Reshaping an antibody against a DUF4258 domain protein

The site on this DUF4258 domain-containing protein from Nitrospirota poses a problem of mixed chemistry. Two phenylalanines lie among charged side chains of both signs, next to glycine-containing loops that offer little but backbone. An antibody has to cover the rings, pair the charges and replace the hydrogen bonds that the loops would otherwise make with water. All structures and outcomes described here come from a structural model, so they are plausible predictions that no experiment has checked.

The target sequence is: MEIDAIRTSISKGNFFVTDHALTEGFKDGISVADILHVIQTRKIIDQYPDRKWYLIYGHSADTTPVHVVVDFSAGRSVDIVTTYVPQQDQWIKSQIRKKESARQQGLS

The starting antibody Fv is: VH: QVQLQESGAEVMKPGASVKISCKATGYTFTKYLIEWMKQRPGGGLEYIGEINPQYGIAYYNEKFKGKATFTADTSSNTAYMQLSSLTSEDSAVYYCARSRKVIDYWGQGTTLTVSS VL: DIELTQSPATLSVTPGDSVSLSCRASQSIDSHLHWYQQKSHEPPRLLIKYASTLESGIPSRFSGSGSGTDFTLSINSVETEDFGMYFCGQNEVLPVTFGGGTKLEIK

In silico complex, binder last:
């Protein structure tokens, strides 16, 4: 439901990529085209607490896993808040957030 | 301060085309939509459509498809609306306005008079 | 298309009176209703956004309320500079639509 509304806003041009998202995307080799493709073809895998921010998981053109975070709190306006390659030490299969419960073992 | 400066009043003959400009100052042009509205004398506001200047994506109210065409020039921070095949029904004041979540600033309006 | 119906069409009042203007949407738009003032020979100006949030620089005698389909703009103690047209508008569902307006005029 929310993903359909987000996609409609994208298709009608009511979306903006924040400077932060552009910067983070550049660091990880993620283009605006990758971001839009992920939103258009993939499902929401998480919603941030206390806000209408949504995490969408997909792949870049070269098959690299990609996370896209969108803010859809203002109705038809979509802000792409950030994007990044999910790190394996924080995510299982790039989709399931690992709990921050494992400390580095006391290896001496 | 945010300002949208529209081009001056136009007097046109039926069948002609006109291009109205909307120059934006005081904010980052590519971070807001530009919306276009029509207001006839004594009448309400009618939405024509909008453009995202960052990507050049336009949306047109069905009533104005084929009548209005939007463009945006990010090097001059100026949006344009062209109205084609003018008739007396096109005589009105035309506003541009900026929008991201709400329409918050309006240009001063451009009066178009179409008469024979 | 979402139709916005404003009433009354005209309010004739004396400065110092308090008034309320109505806007009704043809379907629920939650709180995504905005109010605009248009004085003679001027463009519209945003007064209230999201039904009840006063825009910066707008006098506190203006207030808004409502959600869903029924919305009200209130002006407490009308001043001479308040006379003009008032429009409600929504830009959440395309196409953007406006009410027909309420004219606030001096009695």
């Amino acid at each position: 439901m929310e993903i359909d509304a987000i996609r409609t806003s994208i298709s009608k041009g009511n979306f903006f990529v924040t400077d932060h998202a552009l910067t983070e995307g550049f660091k990880d080799g993620i283009s605006v085209a990758d971001i839009l493709h992920v939103i258009q073809t993939r499902k929401i895998i998480d919603q941030y607490p206390d806000r209408k921010w949504y995490l969408i998981y997909g792949h870049s053109a070269d098959t690299t896993p990609v996370h896209v975070v969108v803010d859809f709190s203002a109705g038809r306006s979509v802000d792409i808040v950030t994007t990044y390659v999910p790190q394996q030490d924080q995510w299982i299969k790039s989709q399931i957030r690992k709990k921050e419960s494992a400390r580095q073992q006391g290896l001496s | 301060q945010v300002q949208l400066q529209e081009s001056g009043a136009e007097v046109m003959k039926p069948g002609a085309s006109v291009k109205i400009s909307c120059k934006a100052t005081g904010y980052t042009f590519t971070k807001y939509l530009i919306e276009w509205m029509k207001q006839r004398p004594g009448g309400g506001l009618e939405y024509i459509g909008e453009i995202n200047p960052q990507y050049g994506i336009a949306y047109y109210n069905e009533k104005f498809k084929g009548k209005a065409t939007f463009t945006a020039d990010t090097s001059s921070n100026t949006a344009y609306m062209q109205l084609s095949s003018l008739t007396s029904e096109d005589s009105a004041v035309y506003y541009c306005a900026r929008s991201r979540k709400v329409i918050d600033y309006w240009g001063q309006g451009t009066t178009l008079t179409v008469s024979s | 298309d979402i139709e916005l119906t404003q009433s009354p069409a005209t309010l004739s009042v004396t400065p110092g009176d308090s008034v309320s203007l109505s806007c009704r949407a043809s379907q629920s738009i939650d709180s995504h209703l905005h109010w605009y003032q248009q004085k003679s020979h001027e463009p519209p100006r945003l007064l209230i956004k999201y039904a009840s949030t006063l825009e910066s620089g707008i006098p506190s005698r203006f207030s808004g309320s409502g959600s869903g389909t029924d919305f009200t703009l209130s002006i407490n103690s009308v001043e001479t500079e308040d006379f003009g047209m008032y429009f409600c508008g929504q830009n959440e569902v395309l196409p953007v639509t406006f009410g027909g307006g309420t004219k606030l005029e001096i009695k």

Numbering runs sequentially along each chain and follows no antibody scheme. Antibody residues are labelled heavy or light, and all others belong to the target. Each round makes a few mutations in the working design, the best so far, and is judged against it.

Round 1 makes heavy T30S/R100A. Heavy Thr30, in CDR-H1, only grazes the target's Phe16, while heavy Arg100, in CDR-H3, lies against that ring and forms a salt bridge with Asp79. The result is a large predicted loss, and the model cannot place the antibody with confidence. Alanine supplies neither arginine's reach nor its charge, which makes it the likelier cause, although the mutations are not tested separately.

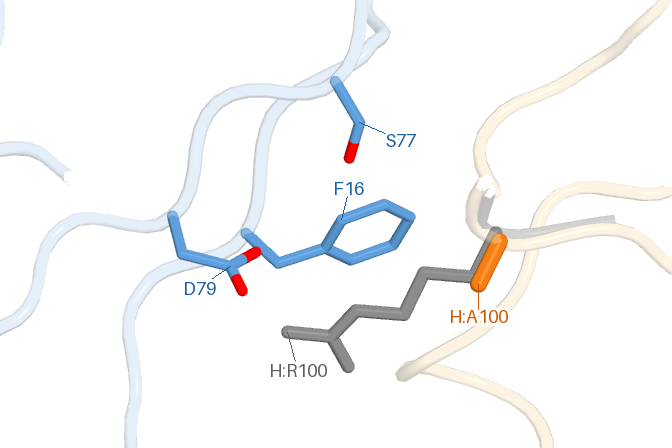
Heavy R100A, laid onto the earlier design's pose near Phe16, Ser77 and Asp79, with the old side chain gray, the new one orange and target residues blue. Dashes in these pictures mark polar contacts in a single prediction; some don't hold up in repeat predictions, and the text doesn't count them.

Round 2 pairs heavy Y59F with light V96I. Heavy Tyr59, in CDR-H2, rests against Lys12, and light Val96, in CDR-L3, brushes Arg76. Predicted affinity is much lower, and no reliable pose emerges. Removing a hydroxyl and adding one carbon look like mild changes, and the original contacts do not explain so strong a response.

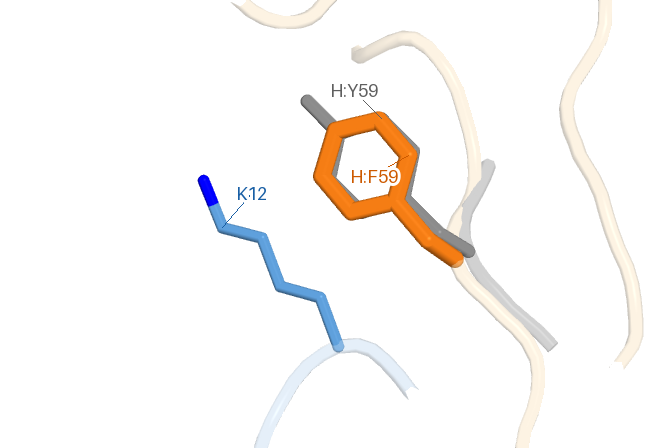
Heavy Y59F beside the target's Lys12.

In round 3 the mutations are heavy T30D/E50K. Heavy Thr30 sits at the edge of Phe16, and heavy Glu50, in CDR-H2, makes a salt bridge with Arg76. By the model, this variant is far less likely to bind, and its position is uncertain. Lysine would put a positive charge where the target's arginine had an acidic partner, so repulsion is a reasonable suspect.

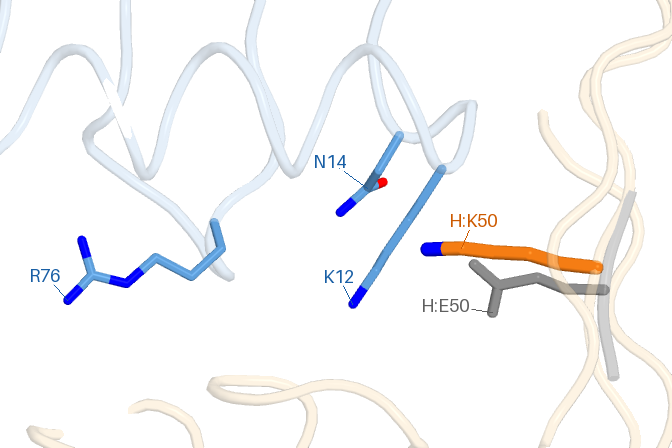
Heavy E50K with the target's Lys12, Asn14 and Arg76.

Round 4 combines heavy T30I with light E92Y. Heavy Thr30 has only its faint contact with Phe16, whereas light Glu92, in CDR-L3, packs against Gly75 and hydrogen bonds to the backbone of Arg76. A predicted loss follows, again without a dependable pose. A bulky neutral ring may suit this loop less well than an acid, though the isoleucine could also contribute.

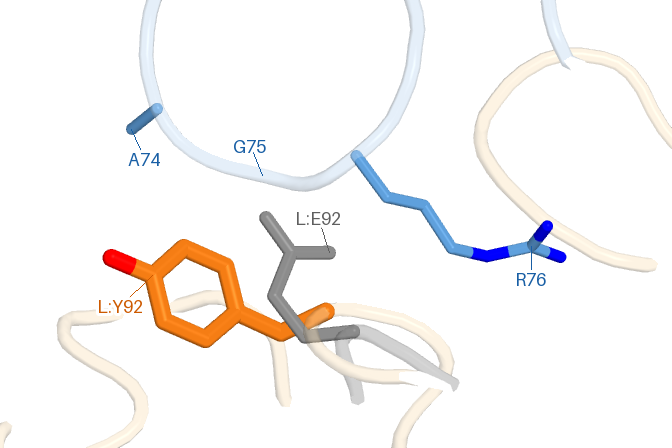
Light E92Y next to the target's Ala74, Gly75 and Arg76.

Round 5 brings heavy L33N/K101H and light E92D. Heavy Leu33, in CDR-H1, packs against Asn14 and Phe16. Heavy Lys101, in CDR-H3, touches Ala74 and Ser77 and pairs with Asp79, and light Glu92 meets Gly75 and the Arg76 backbone. Predicted affinity is higher, and all three mutations enter the working design.

Heavy Asn33 keeps the Phe16 contact and adds a hydrogen bond to the Gly13 backbone. Heavy His101 packs against Phe16, Ala74, Ser77 and Asp79, hydrogen bonding to the last two. The shorter light Asp92 barely reaches Gly75 and Arg76, while light His32, in CDR-L1, gains a bond to the Ser73 backbone. Side chains that both pack and hydrogen bond plausibly suit this mixed surface, but the credit belongs to the set.

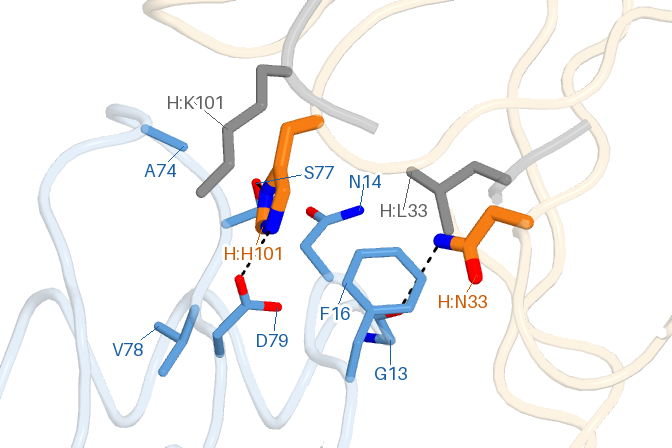
Heavy L33N/K101H among the target's Gly13, Asn14, Phe16, Ala74, Ser77, Val78 and Asp79.

Round 6 tries heavy Y55V and light V96F. Heavy Tyr55, in CDR-H2, lies on Phe15, and light Val96 lightly touches Arg76. The predicted loss is large. Heavy Val55 still meets Phe15 and heavy Gln54 picks up Val17, but light Phe96 finds no steady contact. Arg76 loses its salt bridge with heavy Glu35 and its packing with light Leu94, and the bond from light His32 to Ser73 disappears. The new ring may crowd the space around Arg76, while valine offers Phe15 less surface than tyrosine does.

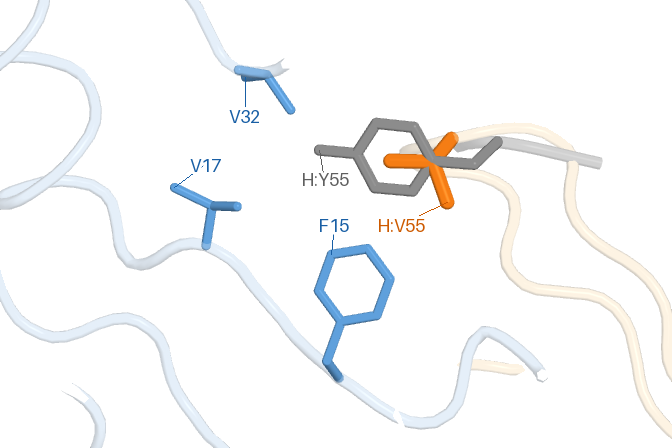
Heavy Y55V near the target's Phe15, Val17 and Val32.

Heavy Y55H/Y59W, in round 7, replaces the tyrosines that rest on Phe15 and Lys12, respectively. Predicted affinity falls sharply, and the model settles on no convincing arrangement. Both replacements are aromatic, so a ring alone is apparently insufficient at one or both positions; its size and polarity probably matter too.

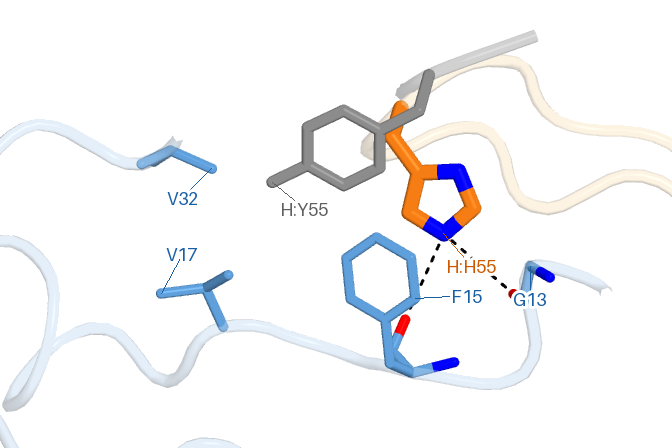
Heavy Y55H with the target's Gly13, Phe15, Val17 and Val32.

Round 8 makes heavy Y55G/R100G, at the tyrosine covering Phe15 and the arginine that meets Phe16 and Asp79. The antibody becomes much less likely to bind, by the model, and has no trustworthy pose. Glycine removes a packing partner from each phenylalanine and may also loosen both antibody loops.

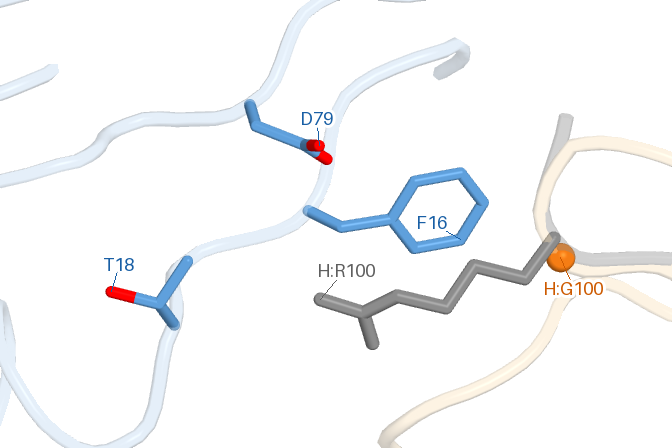
Heavy R100G near the target's Phe16, Thr18 and Asp79.

Round 9 turns to CDR-H1 with heavy K31A/Y32F. Heavy Lys31 forms a salt bridge with Asp19, and heavy Tyr32 skims Phe16. Predicted affinity is lower. Both new residues make only marginal contact with Phe16, the salt bridge is gone, and light His32 loses its bond to Ser73. Leaving Asp19 without its partner is the simplest explanation, though the missing hydroxyl may play a part.

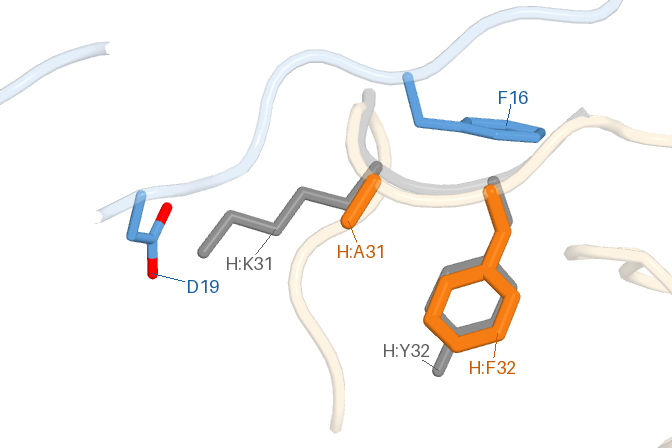
Heavy K31A/Y32F with the target's Phe16 and Asp19.

In round 10, light D92N/V96P alters two peripheral residues: light Asp92 grazes Gly75 and Arg76, and light Val96 grazes Arg76. This gives a predicted loss. Light Asn92 has no stable contact and light Pro96 stays marginal, although light His32 gains a bond to the Ala74 backbone. An acid may help near Arg76 even without a salt bridge, or proline may distort CDR-L3.

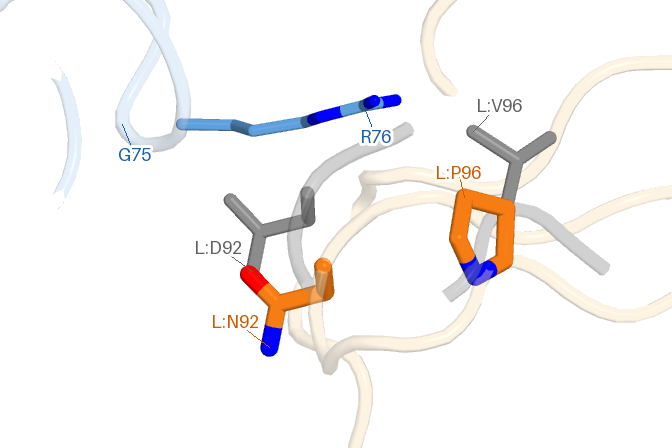
Light D92N/V96P beside the target's Gly75 and Arg76.

Round 11 tests heavy E35R/Y59F. Heavy Glu35, in CDR-H1, is an acidic partner of Arg76, and heavy Tyr59 leans on Lys12. Predicted affinity drops steeply, leaving the pose unresolved. As in round 3, a positive charge aimed at Arg76 probably repels it. However, heavy Y59F also features in the loss of round 2, so it cannot be assumed harmless.

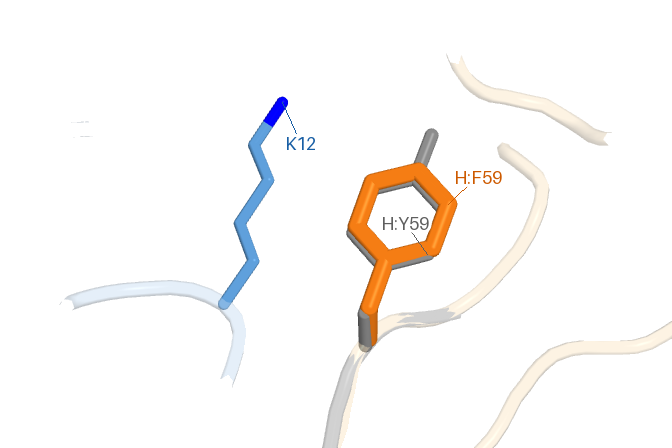
Heavy Y59F, laid onto the earlier design's pose beside the target's Lys12.

Round 12 joins heavy R100H to light H32W. Heavy Arg100 contacts Phe16 and Asp79, while light His32 bonds to the Ser73 backbone and packs against Ala74 and Gly75. The model predicts a large loss and cannot dock the variant confidently. Histidine is shorter than arginine and mostly uncharged, and tryptophan may be too big to sit so close to the target's backbone.

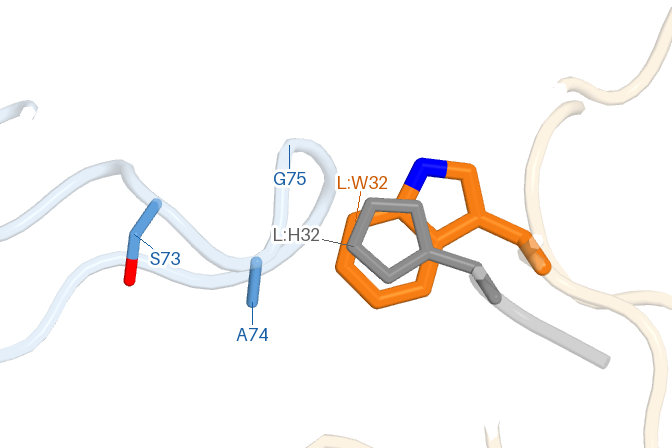
Light H32W at the target's Ser73, Ala74 and Gly75.

For round 13, heavy N33G/Y55K changes the asparagine that links Gly13 and Phe16 and the tyrosine on Phe15. Binding is far less likely, by the model, and no clear pose is found. Glycine cannot make the side-chain hydrogen bond, and a flexible, charged lysine is probably a poor cover for a phenyl ring.

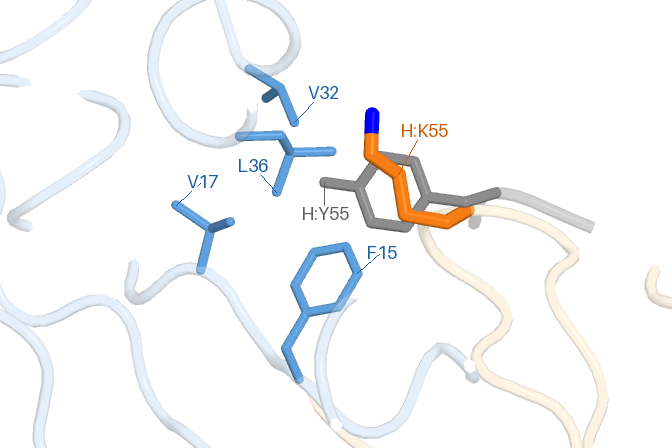
Heavy Y55K near the target's Phe15, Val17, Val32 and Leu36.

Round 14 applies heavy K31R and light D92S. Heavy Lys31 pairs with Asp19, and light Asp92 sits at the fringe of Gly75 and Arg76. Predicted affinity is much lower. Yet heavy Arg31 keeps the salt bridge and light Ser92 makes the same faint contacts, so the contacts do not account for the result. It does echo rounds 4 and 10, which also remove the acid at light position 92.

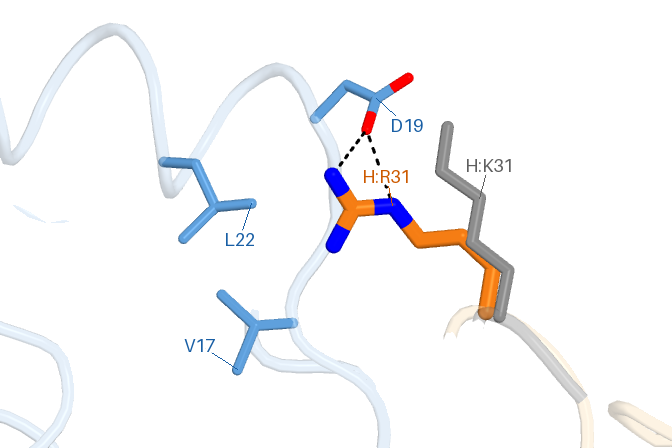
Heavy K31R with the target's Val17, Asp19 and Leu22.

Round 15 restores two starting residues with heavy N33L/H101K and adds light L94D. Heavy Asn33 meets Gly13 and Phe16, heavy His101 spans Phe16, Ala74, Ser77 and Asp79, and light Leu94, in CDR-L3, packs against Lys12 and Arg76. Predicted affinity is essentially unchanged, so the working design stays as it is.

Light Asp94 forms salt bridges with both Lys12 and Arg76. Heavy Leu33 returns to Asn14 and Phe16, and heavy Lys101 touches Ala74 and pairs with Asp79. Meanwhile heavy Glu35 loses its bridge to Arg76, and heavy Glu50 loses a hydrogen bond to Asn14. The new charge pairs may simply offset what is given up.

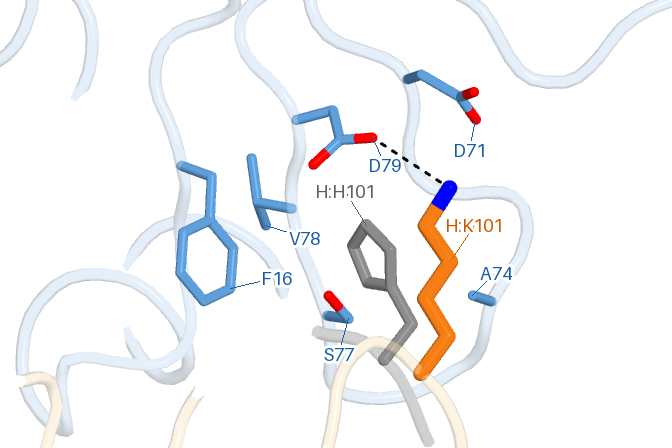
Heavy H101K among the target's Phe16, Asp71, Ala74, Ser77, Val78 and Asp79.

Round 16 introduces heavy Y59E and light N91S. Heavy Tyr59 packs against Lys12, and light Asn91, in CDR-L3, hydrogen bonds to Arg76 through its backbone. The outcome is a predicted gain, and both mutations are carried forward. Heavy Glu59 keeps the packing and adds a salt bridge with Lys12, while light Ser91 bonds to Arg76 backbone to backbone. Heavy His101 now reaches Val78, and light Val96 packs against Arg76. The charge pair could help, as could a closer fit allowed by the smaller serine.

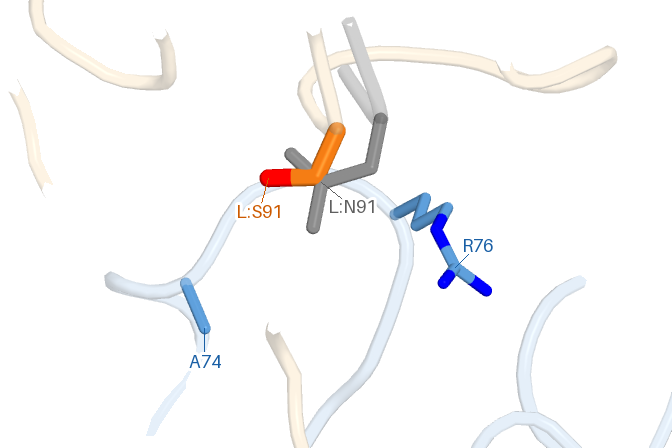
Light N91S beside the target's Ala74 and Arg76.

Round 17 makes heavy N33G/R100K. Heavy Asn33 bonds to Gly13, heavy Arg100 pairs with Asp79, and both touch Phe16. A large predicted loss results. Heavy Gly33 hardly contacts Phe16, heavy Lys100 packs there but misses Asp79, and heavy Glu50 loses its bond to Asn14. Keeping a positive charge does not rescue this pair, perhaps because arginine's flat end matters or because glycine leaves a gap.

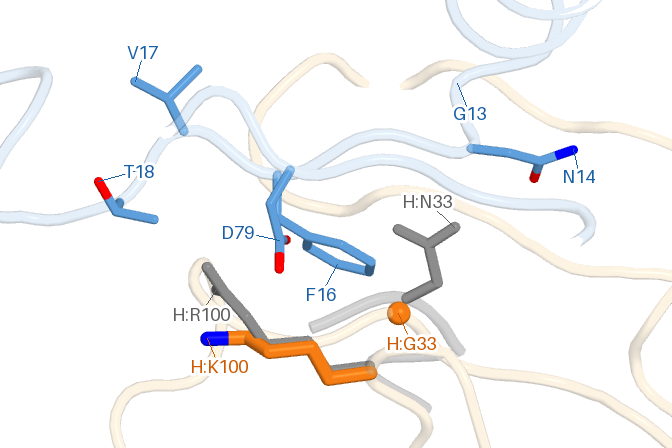
Heavy N33G/R100K with the target's Gly13, Asn14, Phe16, Val17, Thr18 and Asp79.

Round 18 combines heavy E59Y, a return to tyrosine, with light L94W. Heavy Glu59 packs and pairs with Lys12, and light Leu94 at this stage touches only Arg76. By the model the variant is more likely to bind, and it becomes the working design.

Light Trp94 hydrogen bonds to Ser9 and spreads across Ser9, Lys12, Asn14 and Arg76. Heavy Tyr59 packs against Lys12 without a salt bridge, heavy Ile57 gains contact with Phe15, and light His32 bonds to the Gly75 backbone. Heavy Arg100 loses its bridge to Asp79, and heavy His101 loses its Ser77 bond and Val78 contact. The broad indole, well suited to lying against lysine and arginine, plausibly outweighs these losses, although its effect is not isolated.

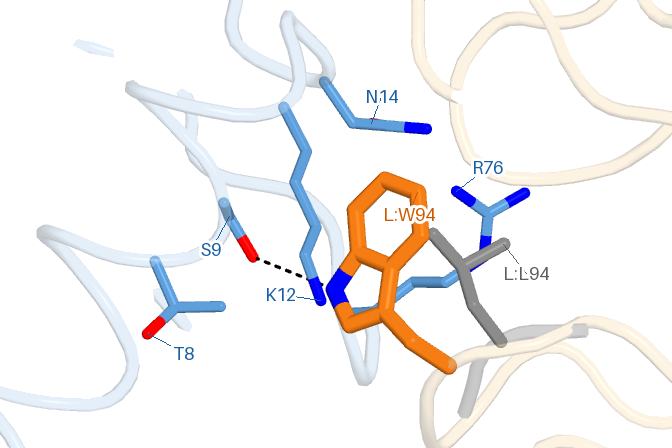
Light L94W among the target's Thr8, Ser9, Lys12, Asn14 and Arg76.

This design is the best overall, with a confidently modelled interface and a large predicted gain over the start. It carries heavy L33N/K101H and light N91S/E92D/L94W: VH: QVQLQESGAEVMKPGASVKISCKATGYTFTKYNIEWMKQRPGGGLEYIGEINPQYGIAYYNEKFKGKATFTADTSSNTAYMQLSSLTSEDSAVYYCARSRHVIDYWGQGTTLTVSS VL: DIELTQSPATLSVTPGDSVSLSCRASQSIDSHLHWYQQKSHEPPRLLIKYASTLESGIPSRFSGSGSGTDFTLSINSVETEDFGMYFCGQSDVWPVTFGGGTKLEIK

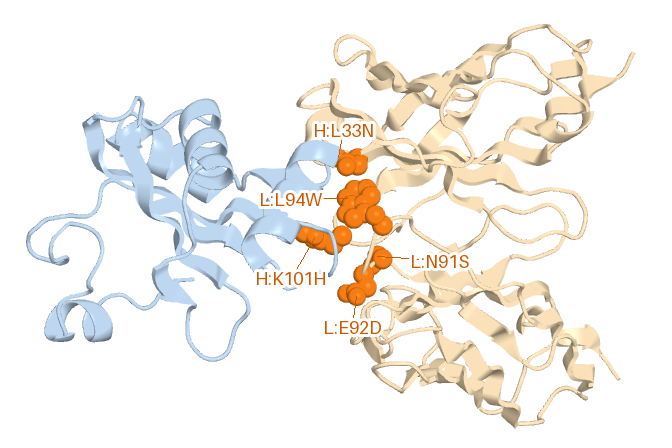
The final complex, with the target pale blue, the antibody pale orange and the side chains that differ from the start as orange spheres.

The predictions favor a binder that surrounds Arg76 with acids at heavy 35 and 50, backbone hydrogen bonds from light Ser91 and Asp92, and compact packing from light Val96. A broad ring at light 94 extends that patch to Ser9, Lys12 and Asn14. Lys12 accepts either tyrosine or glutamate at heavy 59. Phe15 is covered by heavy Tyr55 and Ile57, and Phe16 by heavy Asn33, Arg100 and His101, the last also bonding to Asp79. Small polar side chains at heavy 33 and 52 and light 32 satisfy the target's backbone, while heavy Lys31 pairs with Asp19 and light Asp30 with Lys52.

The predictions disfavor positive charges at heavy 35 or 50, glycine at packing positions, extra bulk at light 32 or 96, loss of the acid at light 92, and replacement of heavy Tyr55 or Arg100. Because every mutation is tested alongside others, these warnings are inferences. Overall, the model favors side chains that combine close packing with hydrogen bonding, and an added salt bridge does not guarantee higher predicted affinity.